Side-chain edits in a minibinder against THEP1

The starting design was a 69-residue helical minibinder that lay against the nucleoside-triphosphatase THEP1 from Thermococcaceae, touching it mainly through its first and third helices. All structures and binding effects described here come from computation, not from measurement.

Target sequence: MALRIFVTGPAGVGKTTLVERVAREVDRWGYIVGGVITREVRRGGRRIGFKITALDTGEEGTLASLRGTSHLPGVPFGKYVVHVDEIERVAVPAIRRAIVEADLIVIDEIGPMEYTSNEFIRAVGEVLKSEKPLLAVVHRKFIDRFRPLGEVHTLSFENRNAEFGIILDRVMKELKGIRG

Starting binder sequence: QKKASSSIKEMRRELVALLQMFVDDEITDPQFRKKLEELYEKYKGDPENRDELRDFIFFLFPSPAAEAE

Predicted complex (target, then binder):
Amino acid sequence: MALRIFVTGPAGVGKTTLVERVAREVDRWGYIVGGVITREVRRGGRRIGFKITALDTGEEGTLASLRGTSHLPGVPFGKYVVHVDEIERVAVPAIRRAIVEADLIVIDEIGPMEYTSNEFIRAVGEVLKSEKPLLAVVHRKFIDRFRPLGEVHTLSFENRNAEFGIILDRVMKELKGIRG
Amino acid sequence: QKKASSSIKEMRRELVALLQMFVDDEITDPQFRKKLEELYEKYKGDPENRDELRDFIFFLFPSPAAEAE
């Protein structure tokens, strides 16, 4: 079974920061990191949406915008509009390239906004059928479906630095083939 | 009435509304699953809608029958 690490925890606890740090260290050691990262977009301290970034190319897309602030088409999701075409333009191809090209696949986040795209759902399934190591952030409402598929790490403000060390060590051992 | 408007766009809007309710804890996990199954029954007459909903349900609620296929 290929390495599967699923990170979950409350909003704002540092899940994206953790997976970004792991990706940066893996890259610094000369391994190829692929996949997608999601970040908040803010204006004047107010969260106005979310952007997705392909880790291999740096290409960005708008995952979601506040209603009435973007001309991009999408589906309503609470106070946001989720831009399904952007998920399929940026995130889905980045994940599919990573299956072929990467040593480590990072997916931030496997969550309800991303799941408005069936192609995203299919791409996650393709990763899970592959032999590639996966580090994913999984939304709290989805985590129980992923728990039997790998290691679950629940972050808190108290444990997040320790969890970074544990996760990085697990990933690097997998990529280097290090035996204890 | 739902059959007359079984476009993929309409189905996706209904699905997203269910996701929103689930994420906001307005419905429980069993209630969410039941509503997804009702949505599937509503739209299954159109192969595109049926297949998309089946994929979604399977990835959230895998079952022995779905796994065998």
């Amino acid at each position: 079974m290929a390495l599967r690490i699923f990170v979950t925890g409350p909003a704002g606890v540092g899940k994206t920061t953790l997976v970004e740090r792991v990706a940066r260290e893996v890259d610094r050691w000369g391994y190829i990191v692929g996949g997608v990262i999601t970040r908040e977009v803010r204006r004047g301290g107010r969260r106005i949406g979310f952007k997705i970034t392909a880790l291999d190319t740096g290409e960005e897309g708008t995952l979601a915008s506040l209603r009435g602030t973007s001309h991009l088409p999408g589906v309503p999701f609470g106070k946001y509009v989720v831009h399904v075409d952007e998920i399929e333009r940026v995130a889905v191809p980045a994940i599919r390239r990573a299956i072929v090209e990467a040593d480590l696949i990072v997916i931030d986040e496997i969550g309800p906004m991303e799941y408005t795209s069936n192609e995203f759902i299919r791409a996650v399934g393709e990763v899970l059928k592959s032999e590639k190591p996966l580090l994913a952030v999984v939304h709290r409402k989805f985590i129980d479906r992923f728990r039997p598929l790998g290691e679950v790490h629940t972050l808190s403000f108290e444990n997040r630095n320790a969890e970074f060390g544990i996760i990085l060590d697990r990933v690097m051992k997998e990529l280097k083939g290090i035996r204890g | 009435q739902k059959k007359a408007s079984s476009s993929i766009k309409e189905m996706r809007r209904e699905l997203v509304a269910l996701l929103q309710m689930f994420v906001d804890d307005e419905i429980t996990d069993p209630q969410f699953r039941k509503k997804l199954e009702e949505l599937y029954e509503k739209y299954k007459g159109d192969p595109e809608n049926r297949d998309e909903l089946r994929d979604f349900i399977f990835f959230l609620f895998p079952s022995p029958a779905a796994e065998a296929e």

Residues numbered up to 69 below belong to the binder, and those from 75 upward to the target. Along the binder's first helix, Val16 and Gln20 lay on the target's Phe77, Leu19 and Val23 on Pro112, and Phe22 on Lys141. Just past that helix, Asp25 formed salt bridges with Arg140 and Lys141. The third helix ran along the target's Tyr115, Asn118, Ile121 and Arg122 and ended near Phe142 and Arg145. Each candidate was made from the best design so far, the baseline, and compared with it.

The first candidate changed Phe22 to Lys, removing a first-helix ring that rested on the target's Lys141 while its backbone hydrogen-bonded to the same residue. This was predicted to impair binding severely, and no reliable bound arrangement emerged. A positive charge beside Lys141 and Arg140 was probably unwelcome, and the ring may also have supported the binder's own fold.

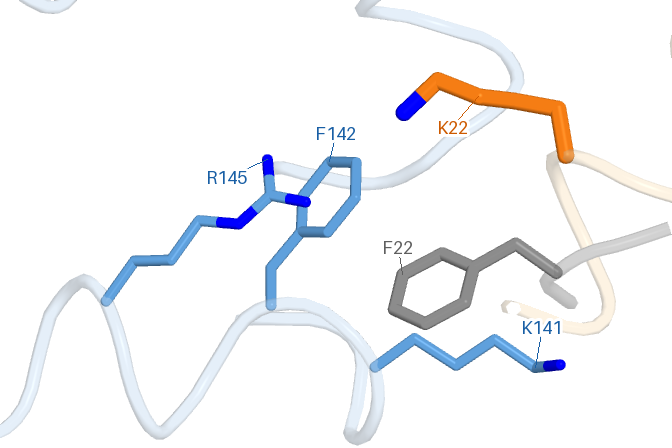
Phe22 to Lys near the target's Lys141, Phe142 and Arg145, with the old side chain in gray, the new one in orange and target residues in blue. In every panel, a dashed line is a polar contact in that particular model; some don't hold up in repeat predictions, and the text doesn't count them.

Three third-helix edits came together next: Glu52 to Gln, Phe59 to Asp and Leu60 to Gln. The original residues had touched the target's Asn118, Ile121, and Phe142 and Arg145, respectively. Predicted binding was essentially unchanged. Gln52 kept its hold on Asn118, the Asp59 backbone bonded to Arg145, and Gln60 hydrogen-bonded to Tyr115, while the binder's Arg12 reached the Thr116 backbone. New polar contacts may have offset the lost hydrophobic ones.

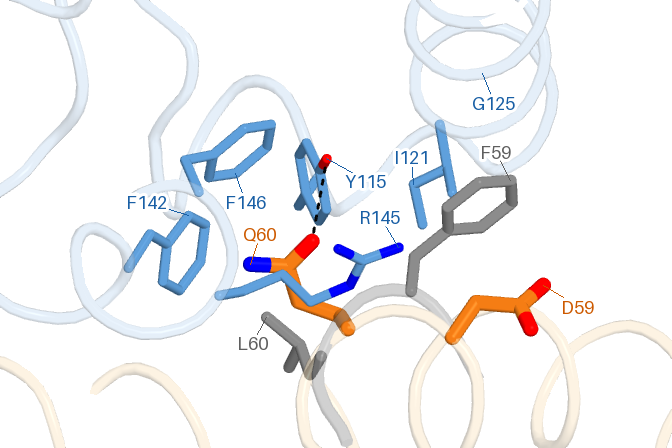
Phe59 to Asp and Leu60 to Gln, with the target's Tyr115, Ile121, Phe142 and Arg145.

Phe59 to Glu, on its own, replaced the ring lying against the target's Ile121 with an acid. It made little difference to predicted binding. Glu59 still touched Ile121 and gained a salt bridge and a backbone hydrogen bond with Arg145, but the backbone bonds from Phe22 and Glu52 disappeared. Apparently the ring had contributed no more than an acid could.

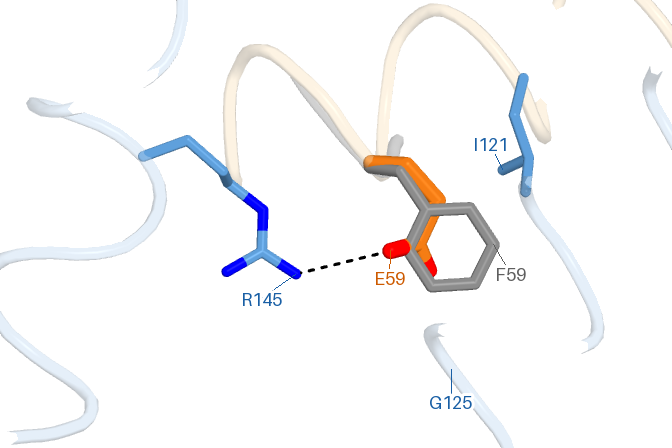
Phe59 to Glu beside the target's Ile121, Gly125 and Arg145.

Another candidate combined Phe22 to Ile, Asp29 to Pro and Leu60 to Val. Phe22 had contacted the target's Lys141, Asp29 in the second helix had only grazed Arg145, and Leu60 had met Phe142 and Arg145. Again the prediction hardly moved. Ile22 stayed on Lys141 without the backbone bond, Pro29 made no lasting contact, and Val60 lay against Tyr115 and Phe142. Smaller hydrophobic side chains seemed adequate in this combination.

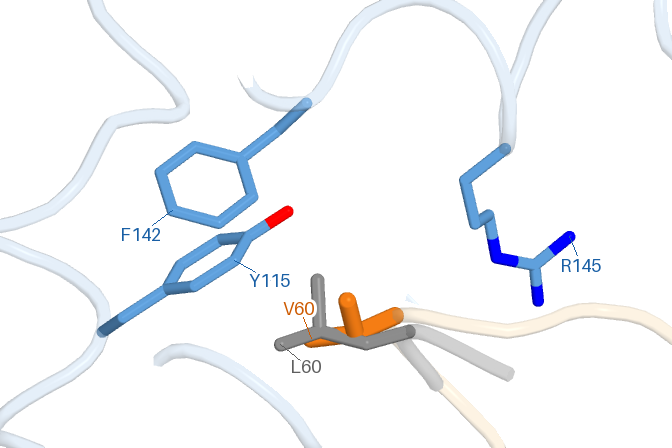
Leu60 to Val among the target's Tyr115, Phe142 and Arg145.

Leu19 to Tyr, Phe22 to Val and Leu60 to Phe were then tried together. Both leucines had leaned on the target's Phe142, Leu19 also on Pro112, and Phe22 on Lys141. The set was predicted to impair binding heavily, and the complex could not be modelled with confidence. Two added rings might have crowded Phe142, but no single edit could be blamed.

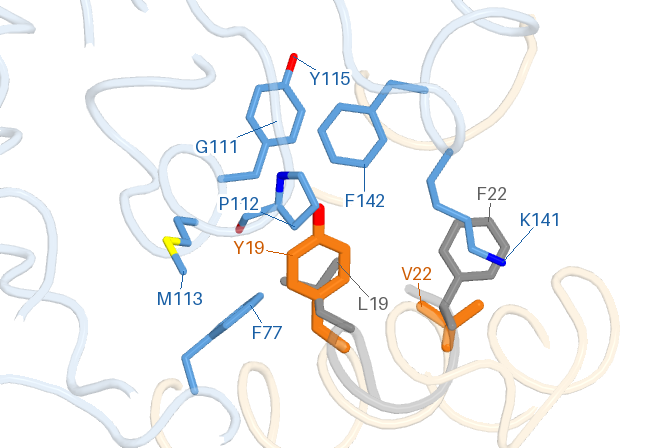
Leu19 to Tyr and Phe22 to Val, with target residues including Pro112, Tyr115, Lys141 and Phe142.

Leu60 to Ile reshaped the side chain that touched the target's Phe142, at a position whose backbone bonded to Arg145. Binding was predicted to stay about level. Ile60 kept the Phe142 contact and lost the bond, suggesting that neither this bond nor the exact branching mattered much.

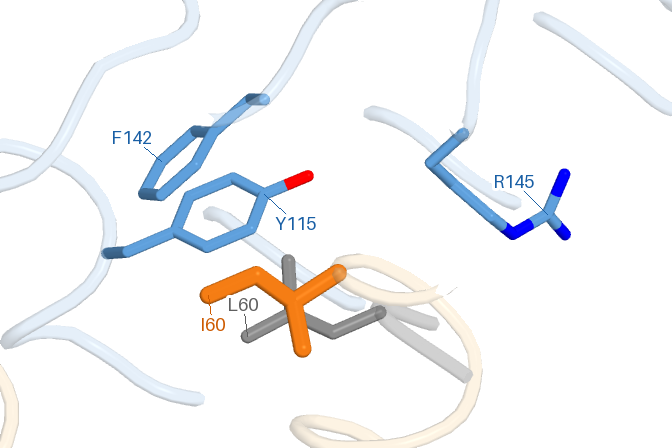
Leu60 to Ile beside the target's Tyr115, Phe142 and Arg145.

Asp55 to Glu lengthened the third-helix acid paired with the target's Arg122. No real change in binding was predicted. Glu55 preserved the salt bridge and added a hydrogen bond to Asn118, while Phe22 lost its backbone bond to Lys141. A flexible arginine can presumably accommodate an acid of either length.

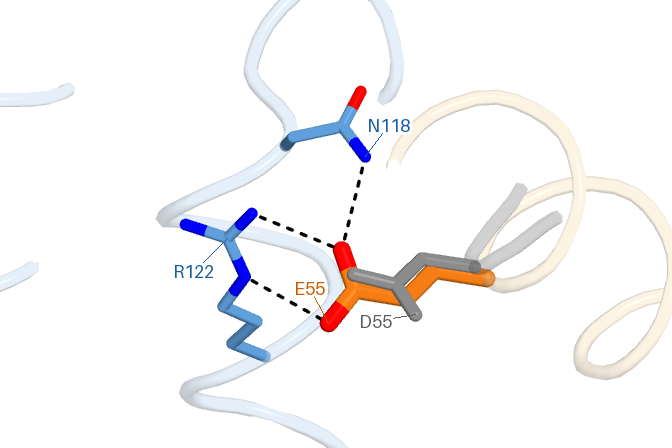
Asp55 to Glu with the target's Asn118 and Arg122.

Gln20 to Asn shortened a first-helix amide that lay on the target's Phe77 and hydrogen-bonded to the Gly78 backbone. This, too, was neutral for predicted binding. Asn20 held the hydrogen bond but gave up Phe77, so that particular contact was probably a modest one.

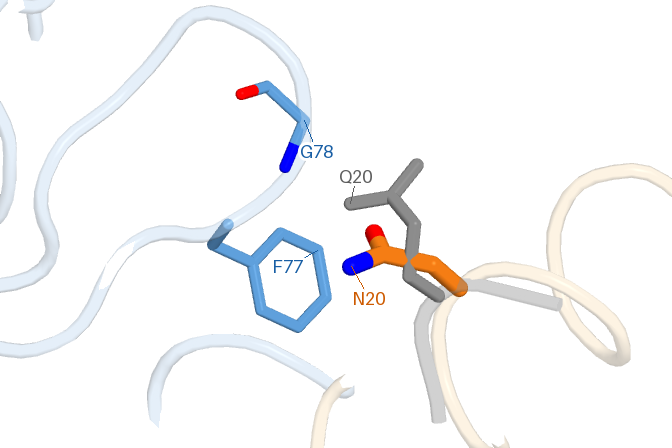
Gln20 to Asn next to the target's Phe77 and Gly78.

Phe56 to Tyr added a hydroxyl to the third-helix ring that sat against the target's Tyr115 and Ile121. Predicted binding remained much as before. Tyr56 kept both contacts, and the hydroxyl found no steady partner. Elsewhere, the binder's Asp29 came close to the like-charged Asp144. The starting design was still the baseline.

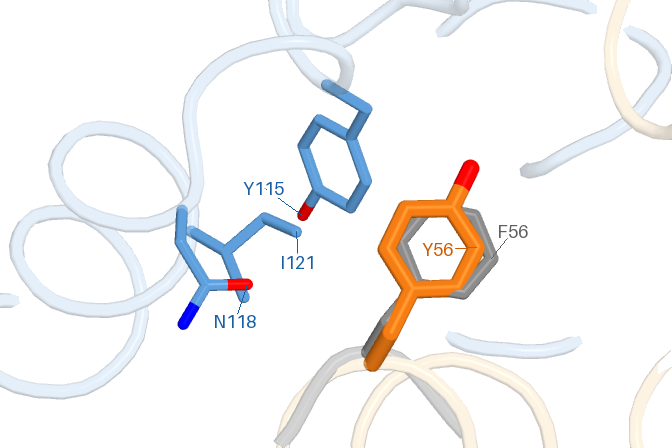
Phe56 to Tyr with the target's Tyr115, Asn118 and Ile121.

Phe59 to Met put a flexible, unbranched side chain where the ring had touched the target's Ile121. The edit was predicted to improve binding greatly, and it was carried forward into a new baseline. Met59 nestled among Tyr115, Ile121, Val124 and Phe146 and made a backbone hydrogen bond with Tyr115, while the Phe58 backbone bonded to Arg145. Methionine could likely thread into a hydrophobic recess for which phenylalanine was too rigid and the acids too polar.

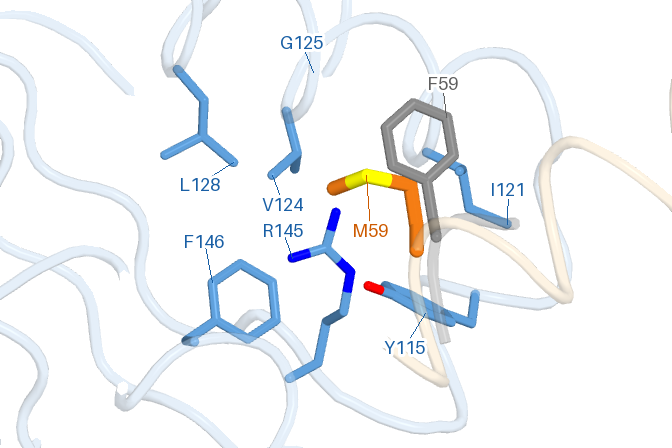
Phe59 to Met among target residues including Tyr115, Ile121, Val124 and Phe146.

The following candidate carried Asp55 to Asn, Phe58 to Leu and Pro62 to Gly. In the baseline, Asp55 bonded to the target's Asn118 and Arg122, the Phe58 backbone bonded to Arg145, and Pro62, in the loop after the third helix, rested on Arg145. Together they were predicted to impair binding sharply. Asn55 lost the salt bridge, Leu58 kept its bond, and Gly62 scarcely reached Arg145. Met59 lost its Tyr115 bond and its Phe146 contact. A looser helix end may have unseated the methionine, though the three edits could not be separated.

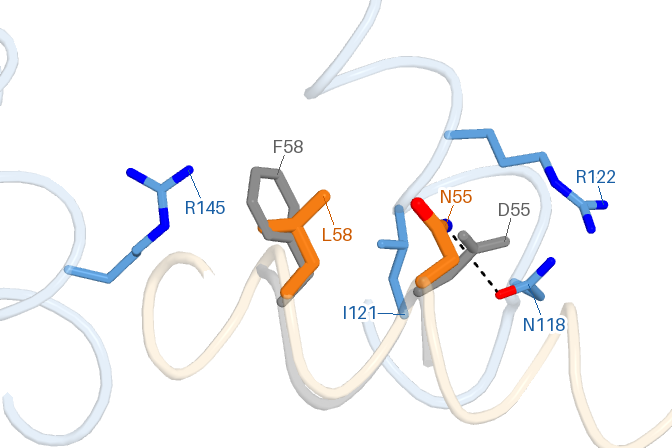
Asp55 to Asn and Phe58 to Leu, with the target's Asn118, Ile121, Arg122 and Arg145.

Phe22 to Leu, Asp29 to Gly and Phe56 to Tyr formed the next set. Phe22 had rested on the target's Lys141, Asp29 had brushed it, and Phe56 had touched Tyr115 and Ile121. The prediction was a large impairment of binding. Leu22 stayed on Lys141, Gly29 made no lasting contact, and Tyr56 hydrogen-bonded to the Tyr115 backbone. Met59 lost its own bond to Tyr115, and Val16 left Phe77. The hydroxyl may have competed with Met59, although the other edits could have contributed.

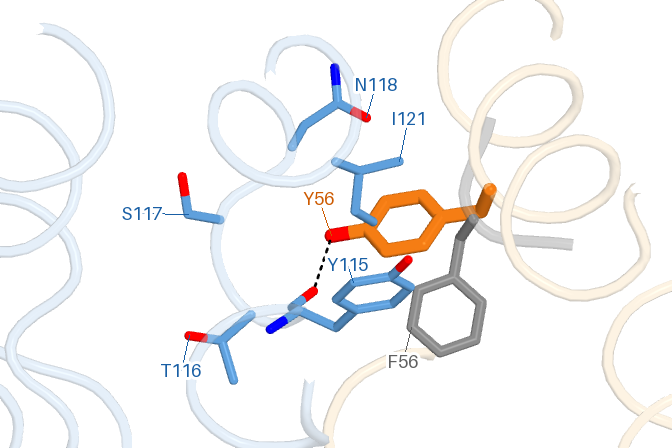
Phe56 to Tyr with the target's Tyr115, Thr116, Ser117, Asn118 and Ile121.

Pro62 to Phe exchanged the small loop residue on the target's Arg145 for a bulky aromatic one. It was predicted to impair binding badly, leaving no dependable model of the complex. With no contacts to inspect, the cause was uncertain, but this and the earlier glycine were both consistent with proline's rigidity shaping the loop.

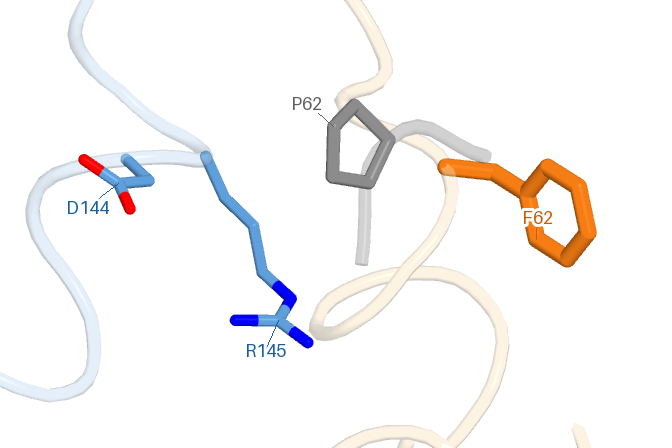
Pro62 to Phe beside the target's Asp144 and Arg145.

Phe56 to Tyr was then made alone on the Met59 baseline, again altering the ring against the target's Tyr115 and Ile121. Here it was predicted to impair binding substantially. Tyr56 retained both contacts, but Met59 lost its Tyr115 bond and its reach to Phe146. Positions 56 and 59 lie one helical turn apart, so a hydroxyl that was harmless beside Phe59 probably disturbed the closer fit of the methionine.

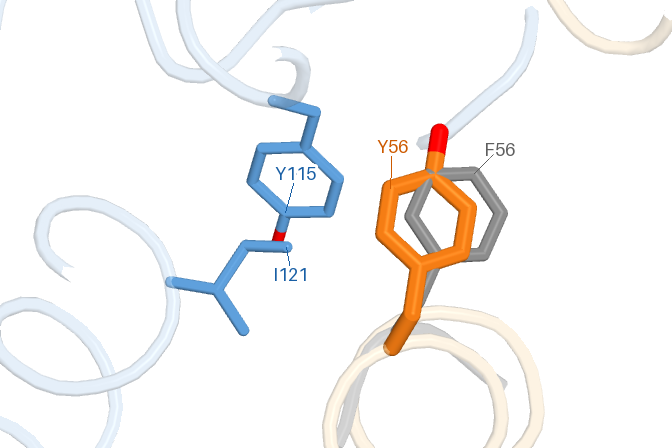
Phe56 to Tyr against the target's Tyr115 and Ile121.

Glu52 to Phe placed a ring where an acid had lain against the target's Asn118. This was predicted to improve binding, and the candidate became the baseline. Phe52 still touched Asn118, and the new contacts appeared on the first helix, where Arg12 settled on Val75 and Val84 and hydrogen-bonded to the Thr116 backbone. The ring may have offered a broader surface than Glu or Gln and helped position Arg12.

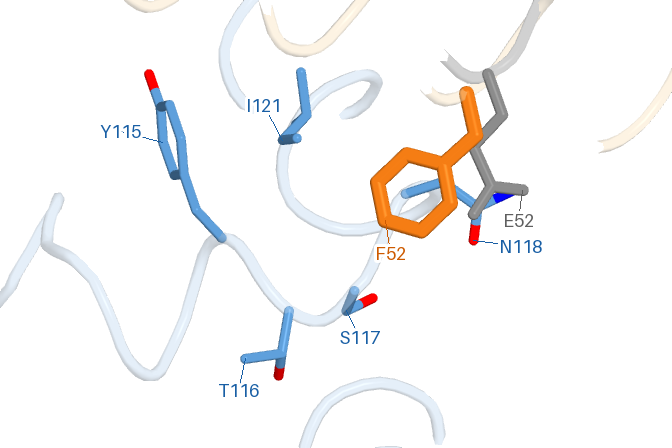
Glu52 to Phe with the target's Tyr115, Thr116, Ser117, Asn118 and Ile121.

Val16 to Ile added one carbon to the first-helix residue touching the target's Val75, Phe77 and Thr116. Small as it was, the edit was predicted to impair binding greatly. Ile16 met the same partners, but Arg12, one turn away, lost its contacts with Val75, Val84 and Thr116. The extra bulk probably left the arginine too little room.

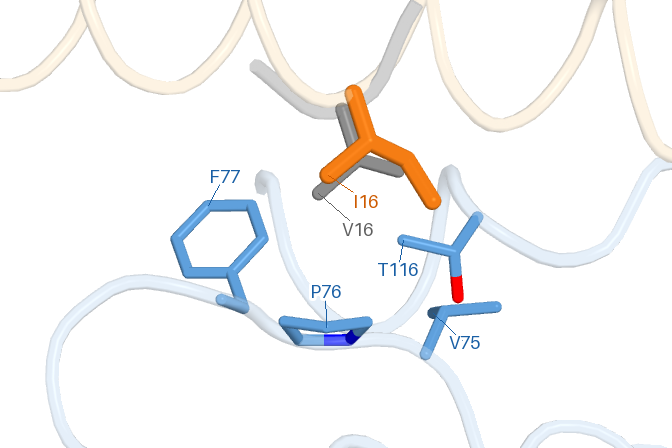
Val16 to Ile near the target's Val75, Pro76, Phe77 and Thr116.

Gln20 to Met, Asp55 to Asn and Ser63 to Val were introduced together. Gln20 had contacted the target's Phe77 and Gly78, Asp55 had paired with Arg122, and Ser63 in the trailing loop had no steady partner. The combination was predicted to improve binding, and all three edits were kept. Met20 lay on Phe77 without the Gly78 bond, Asn55 hydrogen-bonded to Asn118, and Val63 only skimmed Arg145. The binder's Asp51 took over the Arg122 salt bridge and also bonded to Asn118, while Phe52 gained a contact with Thr116 and Val16 lost one. That handover may explain why losing the charge at 55 was tolerable here, but no edit could be credited individually.

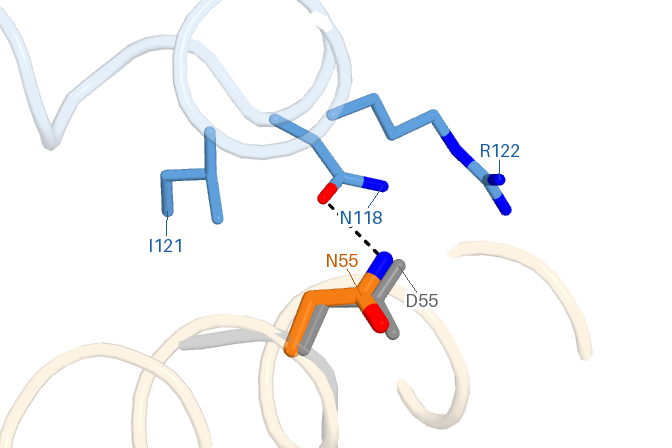
Asp55 to Asn with the target's Asn118, Ile121 and Arg122.

That candidate was the best overall, carrying Met20, Phe52, Asn55, Met59 and Val63. Its interface was modelled with confidence, and it was predicted to bind far better than the starting design.

Final binder sequence: QKKASSSIKEMRRELVALLMMFVDDEITDPQFRKKLEELYEKYKGDPENRDFLRNFIFMLFPVPAAEAE

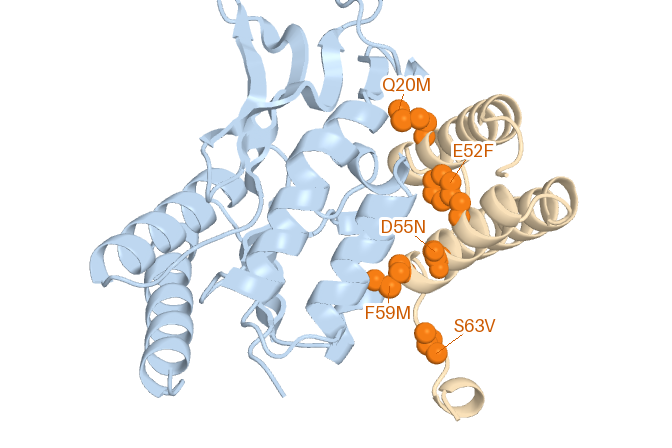
The final complex, with the target in pale blue, the binder in pale orange and the side chains that differ from the start as orange spheres.

For this target, the predictions favor above all a flexible hydrophobic side chain, methionine, at binder position 59, reaching the target's Tyr115, Ile121, Val124 and Phe146. They favor phenylalanine at 56 beside it, an aromatic ring at 52 over Asn118, and proline at 62. On the first helix, they favor a small valine at 16 that leaves Arg12 room to reach Val75, Val84 and Thr116. The best model also kept hydrophobic residues at 19, 20, 22, 23 and 60, although 20 and 60 tolerated amides in earlier designs. Its acids faced the target's basic residues, Asp25 toward Arg140 and Lys141 and Asp51 toward Arg122, though neither was itself varied. The edits to avoid, by the same predictions, are lysine at 22, extra bulk at 16, phenylalanine at 62 and, once Met59 is in place, a hydroxyl on the ring at 56.